A nanobody against a PRD domain-containing protein

The target was a PRD domain-containing protein from Eubacteriales, possibly a single domain of a larger chain, and the binder was a 118-residue nanobody. All structures here were computed, and every statement about binding rests on a prediction, with nothing measured.

Target sequence: MDRMAEVKERLKIMEDAGMISCGVSEFCMMAAGLILAEHPGADSDKLNMLITHLALAGERMEKGDTGEMQISQEVLDTVKEERVYPQACGISRKILECTTLKFTQAETDFLTVHLCNILM

Starting nanobody: QVQLVESGGGLVQAGGSLRLSCAASGSGFSFYTVGWYRQAPGKQRDFLAVIYSDGIIDYADSVKGRFTISRDNAKNTAYLQMNSLKVEDTAVYYCAAVNDVGPPAAYWGQGTQVTVSS

Folding the sequences together gives this model.
């Protein structure tokens, strides 16, 4: 089964359970496509974790709940020194351009941290 | 096949506290993302809190500072500690889980009633 079909199945299960809307599901499909285009060998577990976080965060943003993501400044400072950080920022920007949902800075930072982990 | 069972609901006075539990059957609980939601009559289901399998936590603005989510992977259980309860918190509370690793799956518990009296 190809990588995008596996992501689609995961997102469909969440959508059918009523945890995310179809719009959020489509956004996450585009995000997975961008990640796999940049890094075809991305670890499946890391990708699935990112997609789950992105889907649930997207649903909260769609319903207007900004939430309070808890990510340490120490982690963010460490990630900014990674060789892959500029590439991760680029992919993060492309992903967020696929949606009109307004992600908080905390959710944006979290996405970038996950992307660094995938790219390394 | 995983089943989620909530417990710990009940009647409590405003200002009081309750601790909800979400016990999961089956294996692989440490790979689940677990969330708490609630639904009052005639309203949409509201997100409350989520704890991801990597330990990252997020809360809805409405419960920030009052509710705490946690998990004990050895007991296959997630918890929602609810403090400073308000009448507005009256609802059926649900846990939900998504399997982050391996074949995708999503589960809802049956719900537990929380009633906050003034």
């Amino acid at each position: 089964m190809d990588r995008m079909a596996e992501v689609k199945e995961r997102l469909k299960i969440m959508e059918d359970a009523g945890m995310i809307s179809c719009g959020v599901s489509e956004f996450c499909m585009m995000a997975a496509g961008l990640i796999l285009a940049e890094h075809p060998g991305a670890d499946s577990d890391k990708l699935n974790m990112l997609i789950t976080h992105l889907a649930l965060a997207g649903e909260r943003m769609e319903k207007g709940d900004t939430g309070e993501m808890q990510i340490s400044q120490e982690v963010l400072d460490t990630v900014k020194e990674e060789r892959v950080y500029p590439q991760a920022c680029g992919i993060s920007r492309k992903i967020l351009e696929c949606t009109t949902l307004k992600f908080t800075q905390a959710e944006t930072d979290f996405l970038t941290v996950h992307l660094c982990n995938i790219l390394m | 096949q995983v089943q989620l069972v909530e417990s710990g609901g009940g009647l409590v006075q405003a200002g009081g506290s309750l601790r909800l539990s979400c016990a999961a059957s089956g294996s692989g609980f440490s790979f689940y993302t677990v969330g708490w939601y609630r639904q009052a009559p005639g309203k949409q289901r509201d997100f409350l809190a989520v704890i991801y399998s990597d330990g990252i936590i997020d809360y809805a603005d409405s419960v920030k500072g009052r509710f705490t989510i946690s998990r004990d992977n050895a007991k296959n259980t997630a918890y929602l500690q609810m403090n400073s309860l308000k009448v507005e918190d009256t609802a059926v509370y649900y846990c939900a889980a998504v399997n982050d690793v391996g074949p995708p799956a999503a589960y809802w518990g049956q719900g537990t009633q929380v009633t906050v009296s003034s």

Residues are numbered sequentially along each chain, without an antibody numbering scheme. The starting design lay across a largely helical face of the target. Its CDR3 loop covered target R10, I13, M14, M19, D45, M49 and T52. Its CDR2 reached target H53, R60 and F110 and ran alongside the strand holding E68 and M69, while framework residues F47, K64 and W108 added contacts at the margins. This design was the first parent sequence, and a mutant replaced the parent only if its modelled interaction was stronger.

The first mutant was T33S/V98I. Binder T33 had grazed target T52 and L56, and V98 had rested on M14 and M19. The modelled interaction was essentially unchanged, so the parent sequence stayed. The longer I98 kept both methionines and reached L56, but S33 only brushed T52, and binder D100 lost its hold on that threonine. Small gains and losses may have cancelled.

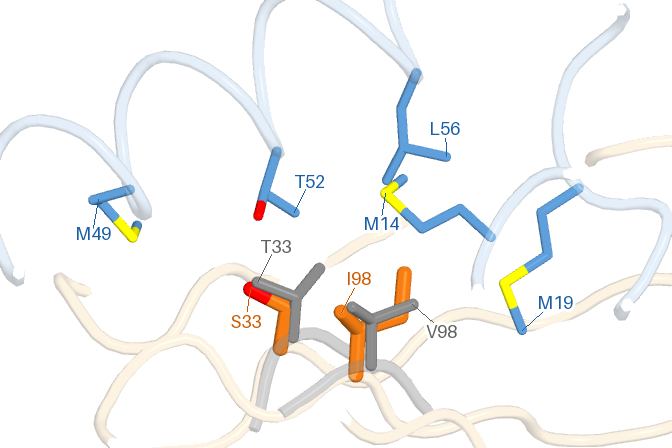
V98I and T33S are shown with target M14, M19, M49, T52 and L56, with old side chains in gray, new ones in orange and target residues in blue. Throughout, dashed lines are the polar contacts of just the one model drawn; only those that persist from model to model count as bonds in the text.

V50I/Y52T altered CDR2, where V50 had made faint contact with target L56 and R60 and the Y52 ring had lain against H53. The modelled interaction became much weaker. I50 settled on L56 and T52 of the binder still met H53, but hydrogen bonds from binder D61 and D100 disappeared. A short, branched threonine probably could not replace the broad ring, although the swap at 50 may have contributed.

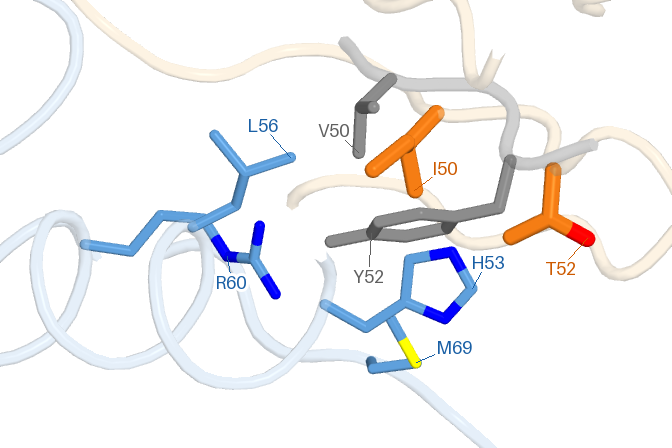
Y52T and V50I are shown near target H53, L56, R60 and M69.

In D58E/G102P, the binder's aspartate had formed a salt bridge with target R60 and hydrogen bonds to the backbone of E68 and M69, while sitting near the like charge of E107. The glycine's backbone had bonded to target R10. The modelled interaction grew stronger, and this mutant became the parent sequence. E58 kept the salt bridge and the M69 contact, gave up the backbone bonds and remained near E107. P102 touched its surroundings only lightly, and the backbone of binder D100 took over the bond to R10. These contacts did not make the gain obvious.

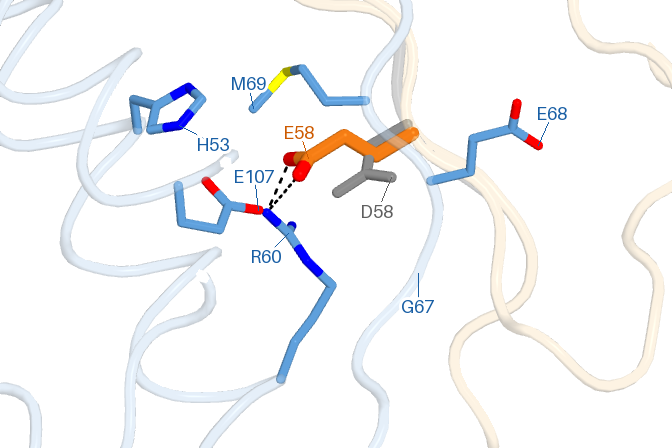
D58E is shown among target H53, R60, E68, M69 and E107.

P102G restored the glycine in place of a proline that had skimmed target R10, S44, D45 and N48. This made no appreciable difference to the modelled interaction, and the parent kept its proline. The bond to R10 passed back from binder D100 to G102. Since this mutant differed from the start only by D58E, the earlier gain seemed to belong to the glutamate, whose extra length may have placed its charge more comfortably.

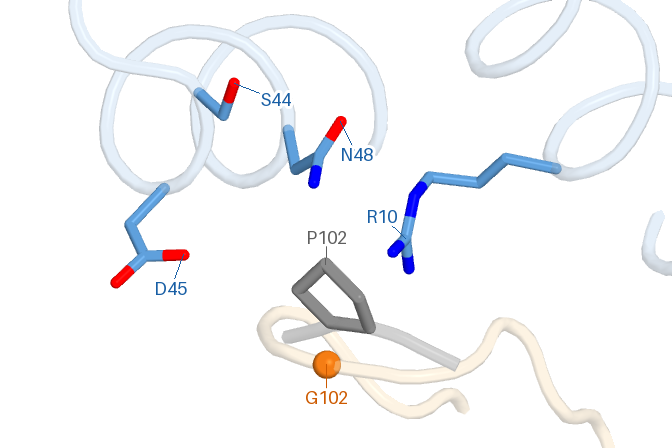
P102G is shown beside target R10, S44, D45 and N48.

S53F put a large aromatic group where a binder serine had just reached target M49. A weaker modelled interaction resulted. F53 did lie against the methionine, and binder D100 regained contact with T52, so the contacts did not explain the loss. The ring may have been awkward for CDR2 to accommodate.

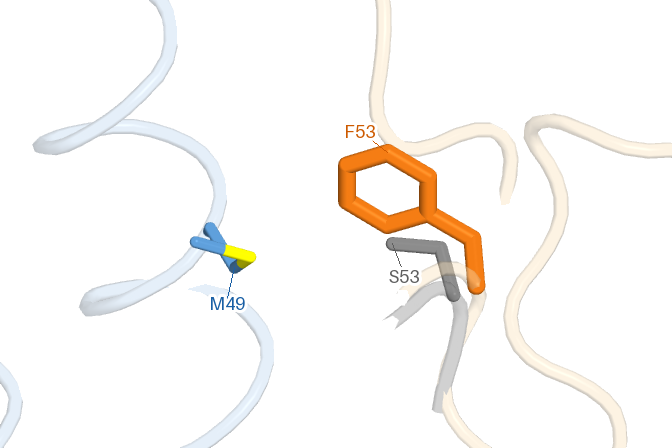
S53F is shown next to target M49.

Y59N/D100L replaced two binder residues that had bonded through their backbones, Y59 to target E68 and D100 to R10. The modelled interaction weakened. Both bonds survived, and L100 added a backbone bond to N48 and nonpolar contact with M49 and T52. In CDR2, however, Y52 lost a hydrogen bond it had made to target R60 in the parent, and I56 parted from I71. That loosening, or the removal of a negative charge near R10, could have outweighed the new packing.

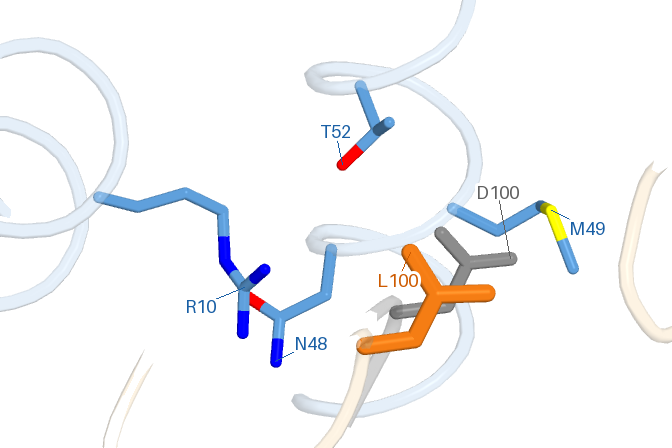
D100L is shown with target R10, N48, M49 and T52.

Y52H exchanged the binder tyrosine, which had leaned on target H53 and bonded to R60, for a smaller polar ring. The modelled interaction held at about the same strength, and the tyrosine was retained. H52 still lay against H53 and now formed a hydrogen bond with it instead of R60. A ring with a polar partner therefore appeared sufficient here, whichever of the two it engaged.

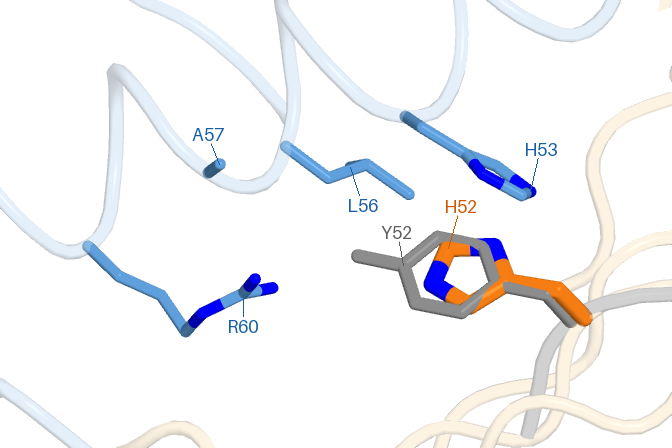
Y52H is shown near target H53, L56, A57 and R60.

E58S removed the binder carboxylate that had paired with target R60, rested on M69 and lain close to E107. The modelled interaction got stronger, making this the new parent sequence. S58 kept the M69 contact and bonded to the backbone of E68. Elsewhere, binder Y52 reached F110, the V101 backbone bonded to R10 and P102 settled on N48, although D54 left M49. The salt bridge had probably been worth less than it looked, because an acid at 58 also faced repulsion from E107. A small neutral hydroxyl could bond to the target strand without that cost.

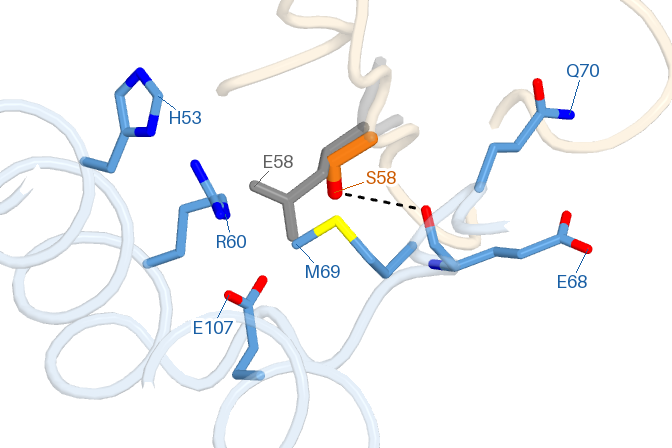
E58S is shown among target H53, R60, E68, M69, Q70 and E107.

I56Y/P104L enlarged two nonpolar binder residues. I56 had sat against target M69 and F110, and P104 against E9, R10 and I13. The modelled interaction was far weaker. Y56 kept F110 but traded M69 for I71, while L104 retained only R10, and the neighbouring V101 lost its bond to that arginine. The compact, rigid proline may have shaped CDR3 to fit the helix, but the tyrosine could also have been responsible.

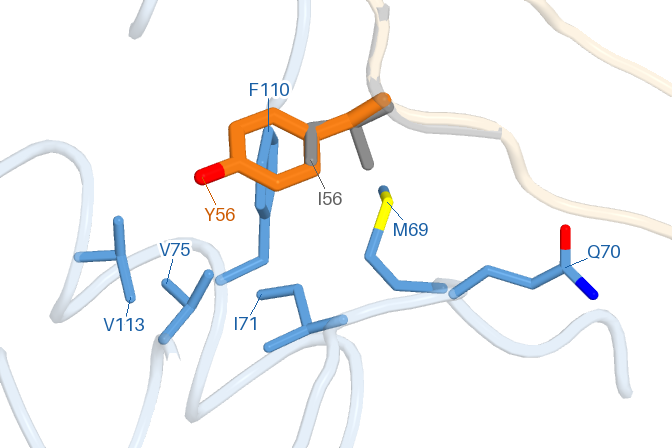
I56Y is shown with target M69, Q70, I71, V75, F110 and V113.

In Y52F/Y107L, binder Y52 had contacted target H53 and F110 and bonded to R60, whereas Y107 had only grazed M19. The modelled interaction lost much of its strength. L107 stayed marginal, but F52 kept only H53, and binder S58, D100 and V101 also lost contacts. The missing hydroxyl was the likelier cause, though it was not tested alone. That reading fitted the earlier swaps, since histidine had offered both a ring and a hydrogen bond, while threonine and phenylalanine each lacked one of these.

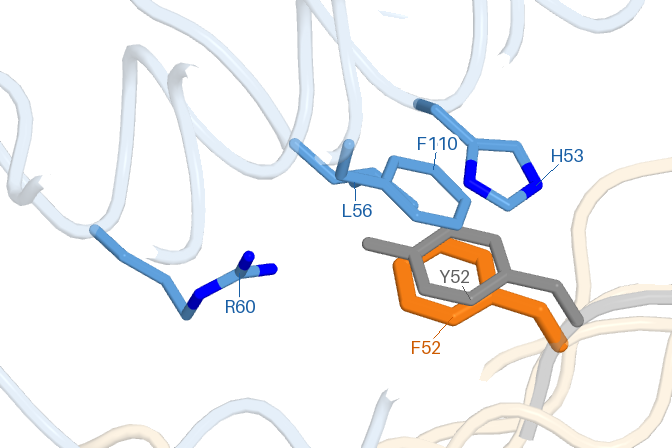
Y52F is shown near target H53, L56, R60 and F110.

A96V/P104W added bulk to CDR3, where A96 had hardly reached target M19 and P104 had covered E9, R10 and I13. The modelled interaction weakened sharply. Yet V96 pressed on M19, W104 extended the proline's contacts to E6 and N48, and binder D100 formed a salt bridge with R10. Against this, Y52 left target F110, V98 left T52 and V101 lost its bond to R10. The larger residues may have shifted the nanobody out of its fit. Both mutants lacking P104 had fared badly, although each carried another swap.

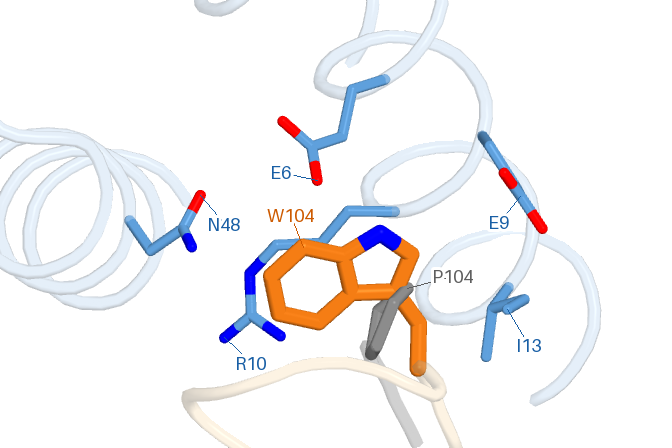
P104W is shown with target E6, E9, R10, I13 and N48.

Y59F/Y107F took the hydroxyls off two binder tyrosines, one bonded backbone to backbone with target E68 and the other at the fringe of M19. The modelled interaction stayed level. Both phenylalanines reproduced the old contacts, suggesting that neither hydroxyl did much at the interface.

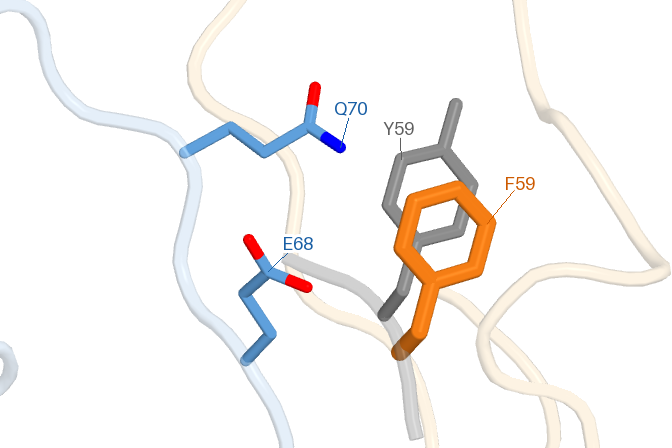
Y59F is shown beside target E68 and Q70.

Y59Q replaced the same E68-bonded tyrosine with a flexible amide. No real change in the modelled interaction followed. Q59 preserved the backbone bond, as expected of a contact that needs no particular side chain. This tolerance cast suspicion on D100L in the earlier Y59N/D100L mutant, without clearing the asparagine.

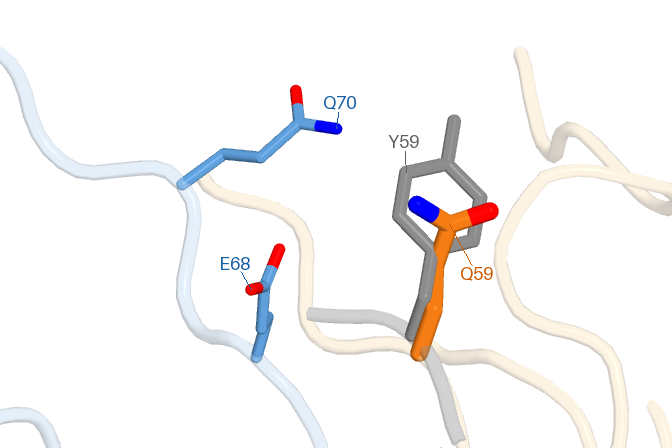
Y59Q is shown alongside target E68 and Q70.

A105Y/Y107W introduced larger rings at binder positions that had only skirted target I13 and M19, respectively. The modelled interaction was about as strong as before. Neither ring made closer contact, while binder V101 gained M49 and Y52 lost F110. The added bulk presumably pointed away from the target.

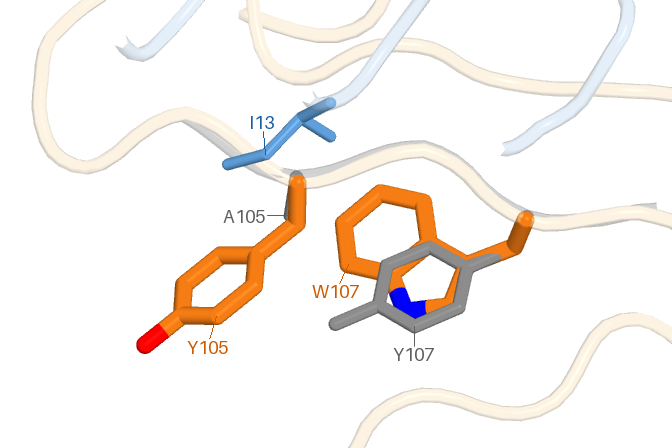
A105Y and Y107W are shown with target I13.

Y107M put a flexible chain in place of the binder tyrosine at the edge of target M19. The modelled interaction remained comparable. M107 was just as peripheral, so flexibility apparently brought this position no nearer to useful packing.

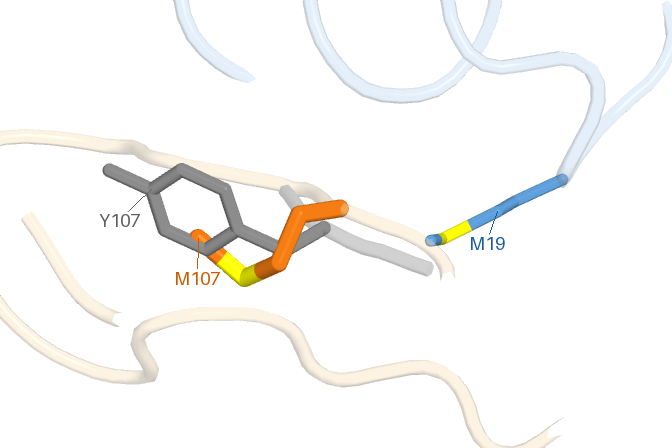
Y107M is shown near target M19.

In S58D/V101I, the binder serine had bonded to the backbone of target E68 and touched M69, and the valine had rested on D45 with its backbone bonded to R10. The modelled interaction got weaker. D58 restored the salt bridge with R60 along with the unfavorable approach to E107, and binder Y52 lost F110. I101 kept D45 but not the R10 bond. The result agreed with an acid being costly at 58, though the isoleucine may have shared the blame.

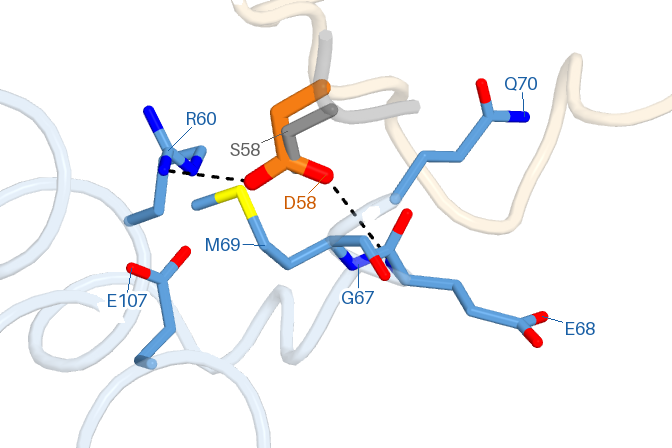
S58D is shown among target R60, G67, E68, M69, Q70 and E107.

Y59F/V101M changed the binder tyrosine paired with target E68 and the valine that met R10 and D45. The modelled interaction neither strengthened nor weakened noticeably. Both new residues kept those contacts, although binder D100 slipped off M49 and P102 off N48. An unbranched side chain at 101 seemed compatible with the backbone bond to R10.

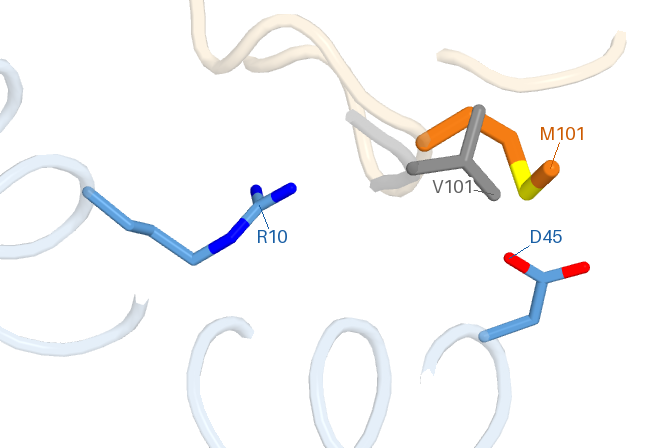
V101M is shown with target R10 and D45.

Y107F, on its own, altered the binder ring that had lightly brushed target M19. The modelled interaction was effectively the same, and the parent sequence stood. F107 was equally remote, consistent with a position largely outside the interface.

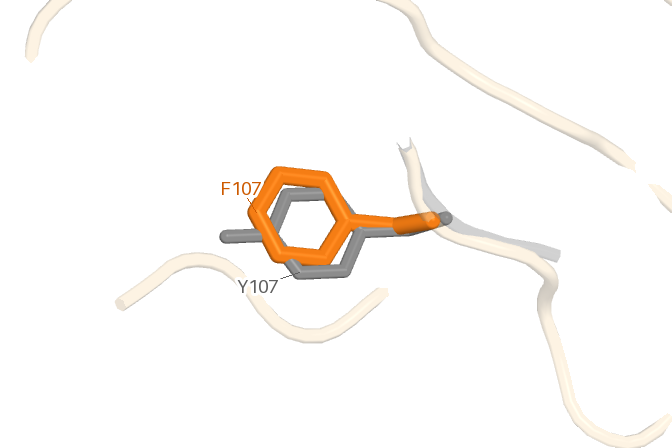
Y107F is shown with no target residue close enough to be drawn.

The best design overall was the parent established by E58S, which differed from the start by D58S/G102P. Its interface was predicted with confidence, and its modelled interaction was stronger than that of the starting nanobody.

Final nanobody: QVQLVESGGGLVQAGGSLRLSCAASGSGFSFYTVGWYRQAPGKQRDFLAVIYSDGIISYADSVKGRFTISRDNAKNTAYLQMNSLKVEDTAVYYCAAVNDVPPPAAYWGQGTQVTVSS

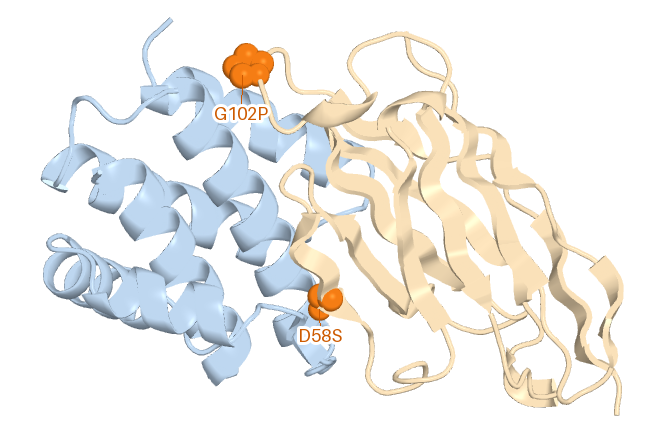
The whole final complex is shown with the target in pale blue, the binder in pale orange and the side chains that differ from the start as orange spheres.

The predictions favored a binder that held this target through both CDR2 and CDR3. In CDR2, they preferred a small neutral hydroxyl at 58 to either acid, probably because target E107 offset the attraction of R60. Position 52 appeared to need a ring able to hydrogen bond, tyrosine or histidine, against target H53. I56 covered target M69 and F110, while the backbones of 57 and 59 paired with Q70 and E68.

In CDR3, the favored design bonded to target R10 through the backbone of residues 99 to 101 and placed P104 against E9, R10 and I13. Nonpolar V98, A106 and framework W108 gathered around target M19. Several side chains were tolerated at 59 and 107, as were tyrosine at 105, methionine at 101 and glycine at 102. The predictions argued against phenylalanine at 53 and, less certainly because the swaps came in pairs, against leucine at 100, threonine or phenylalanine at 52, and extra bulk at 50, 56, 96 or 104.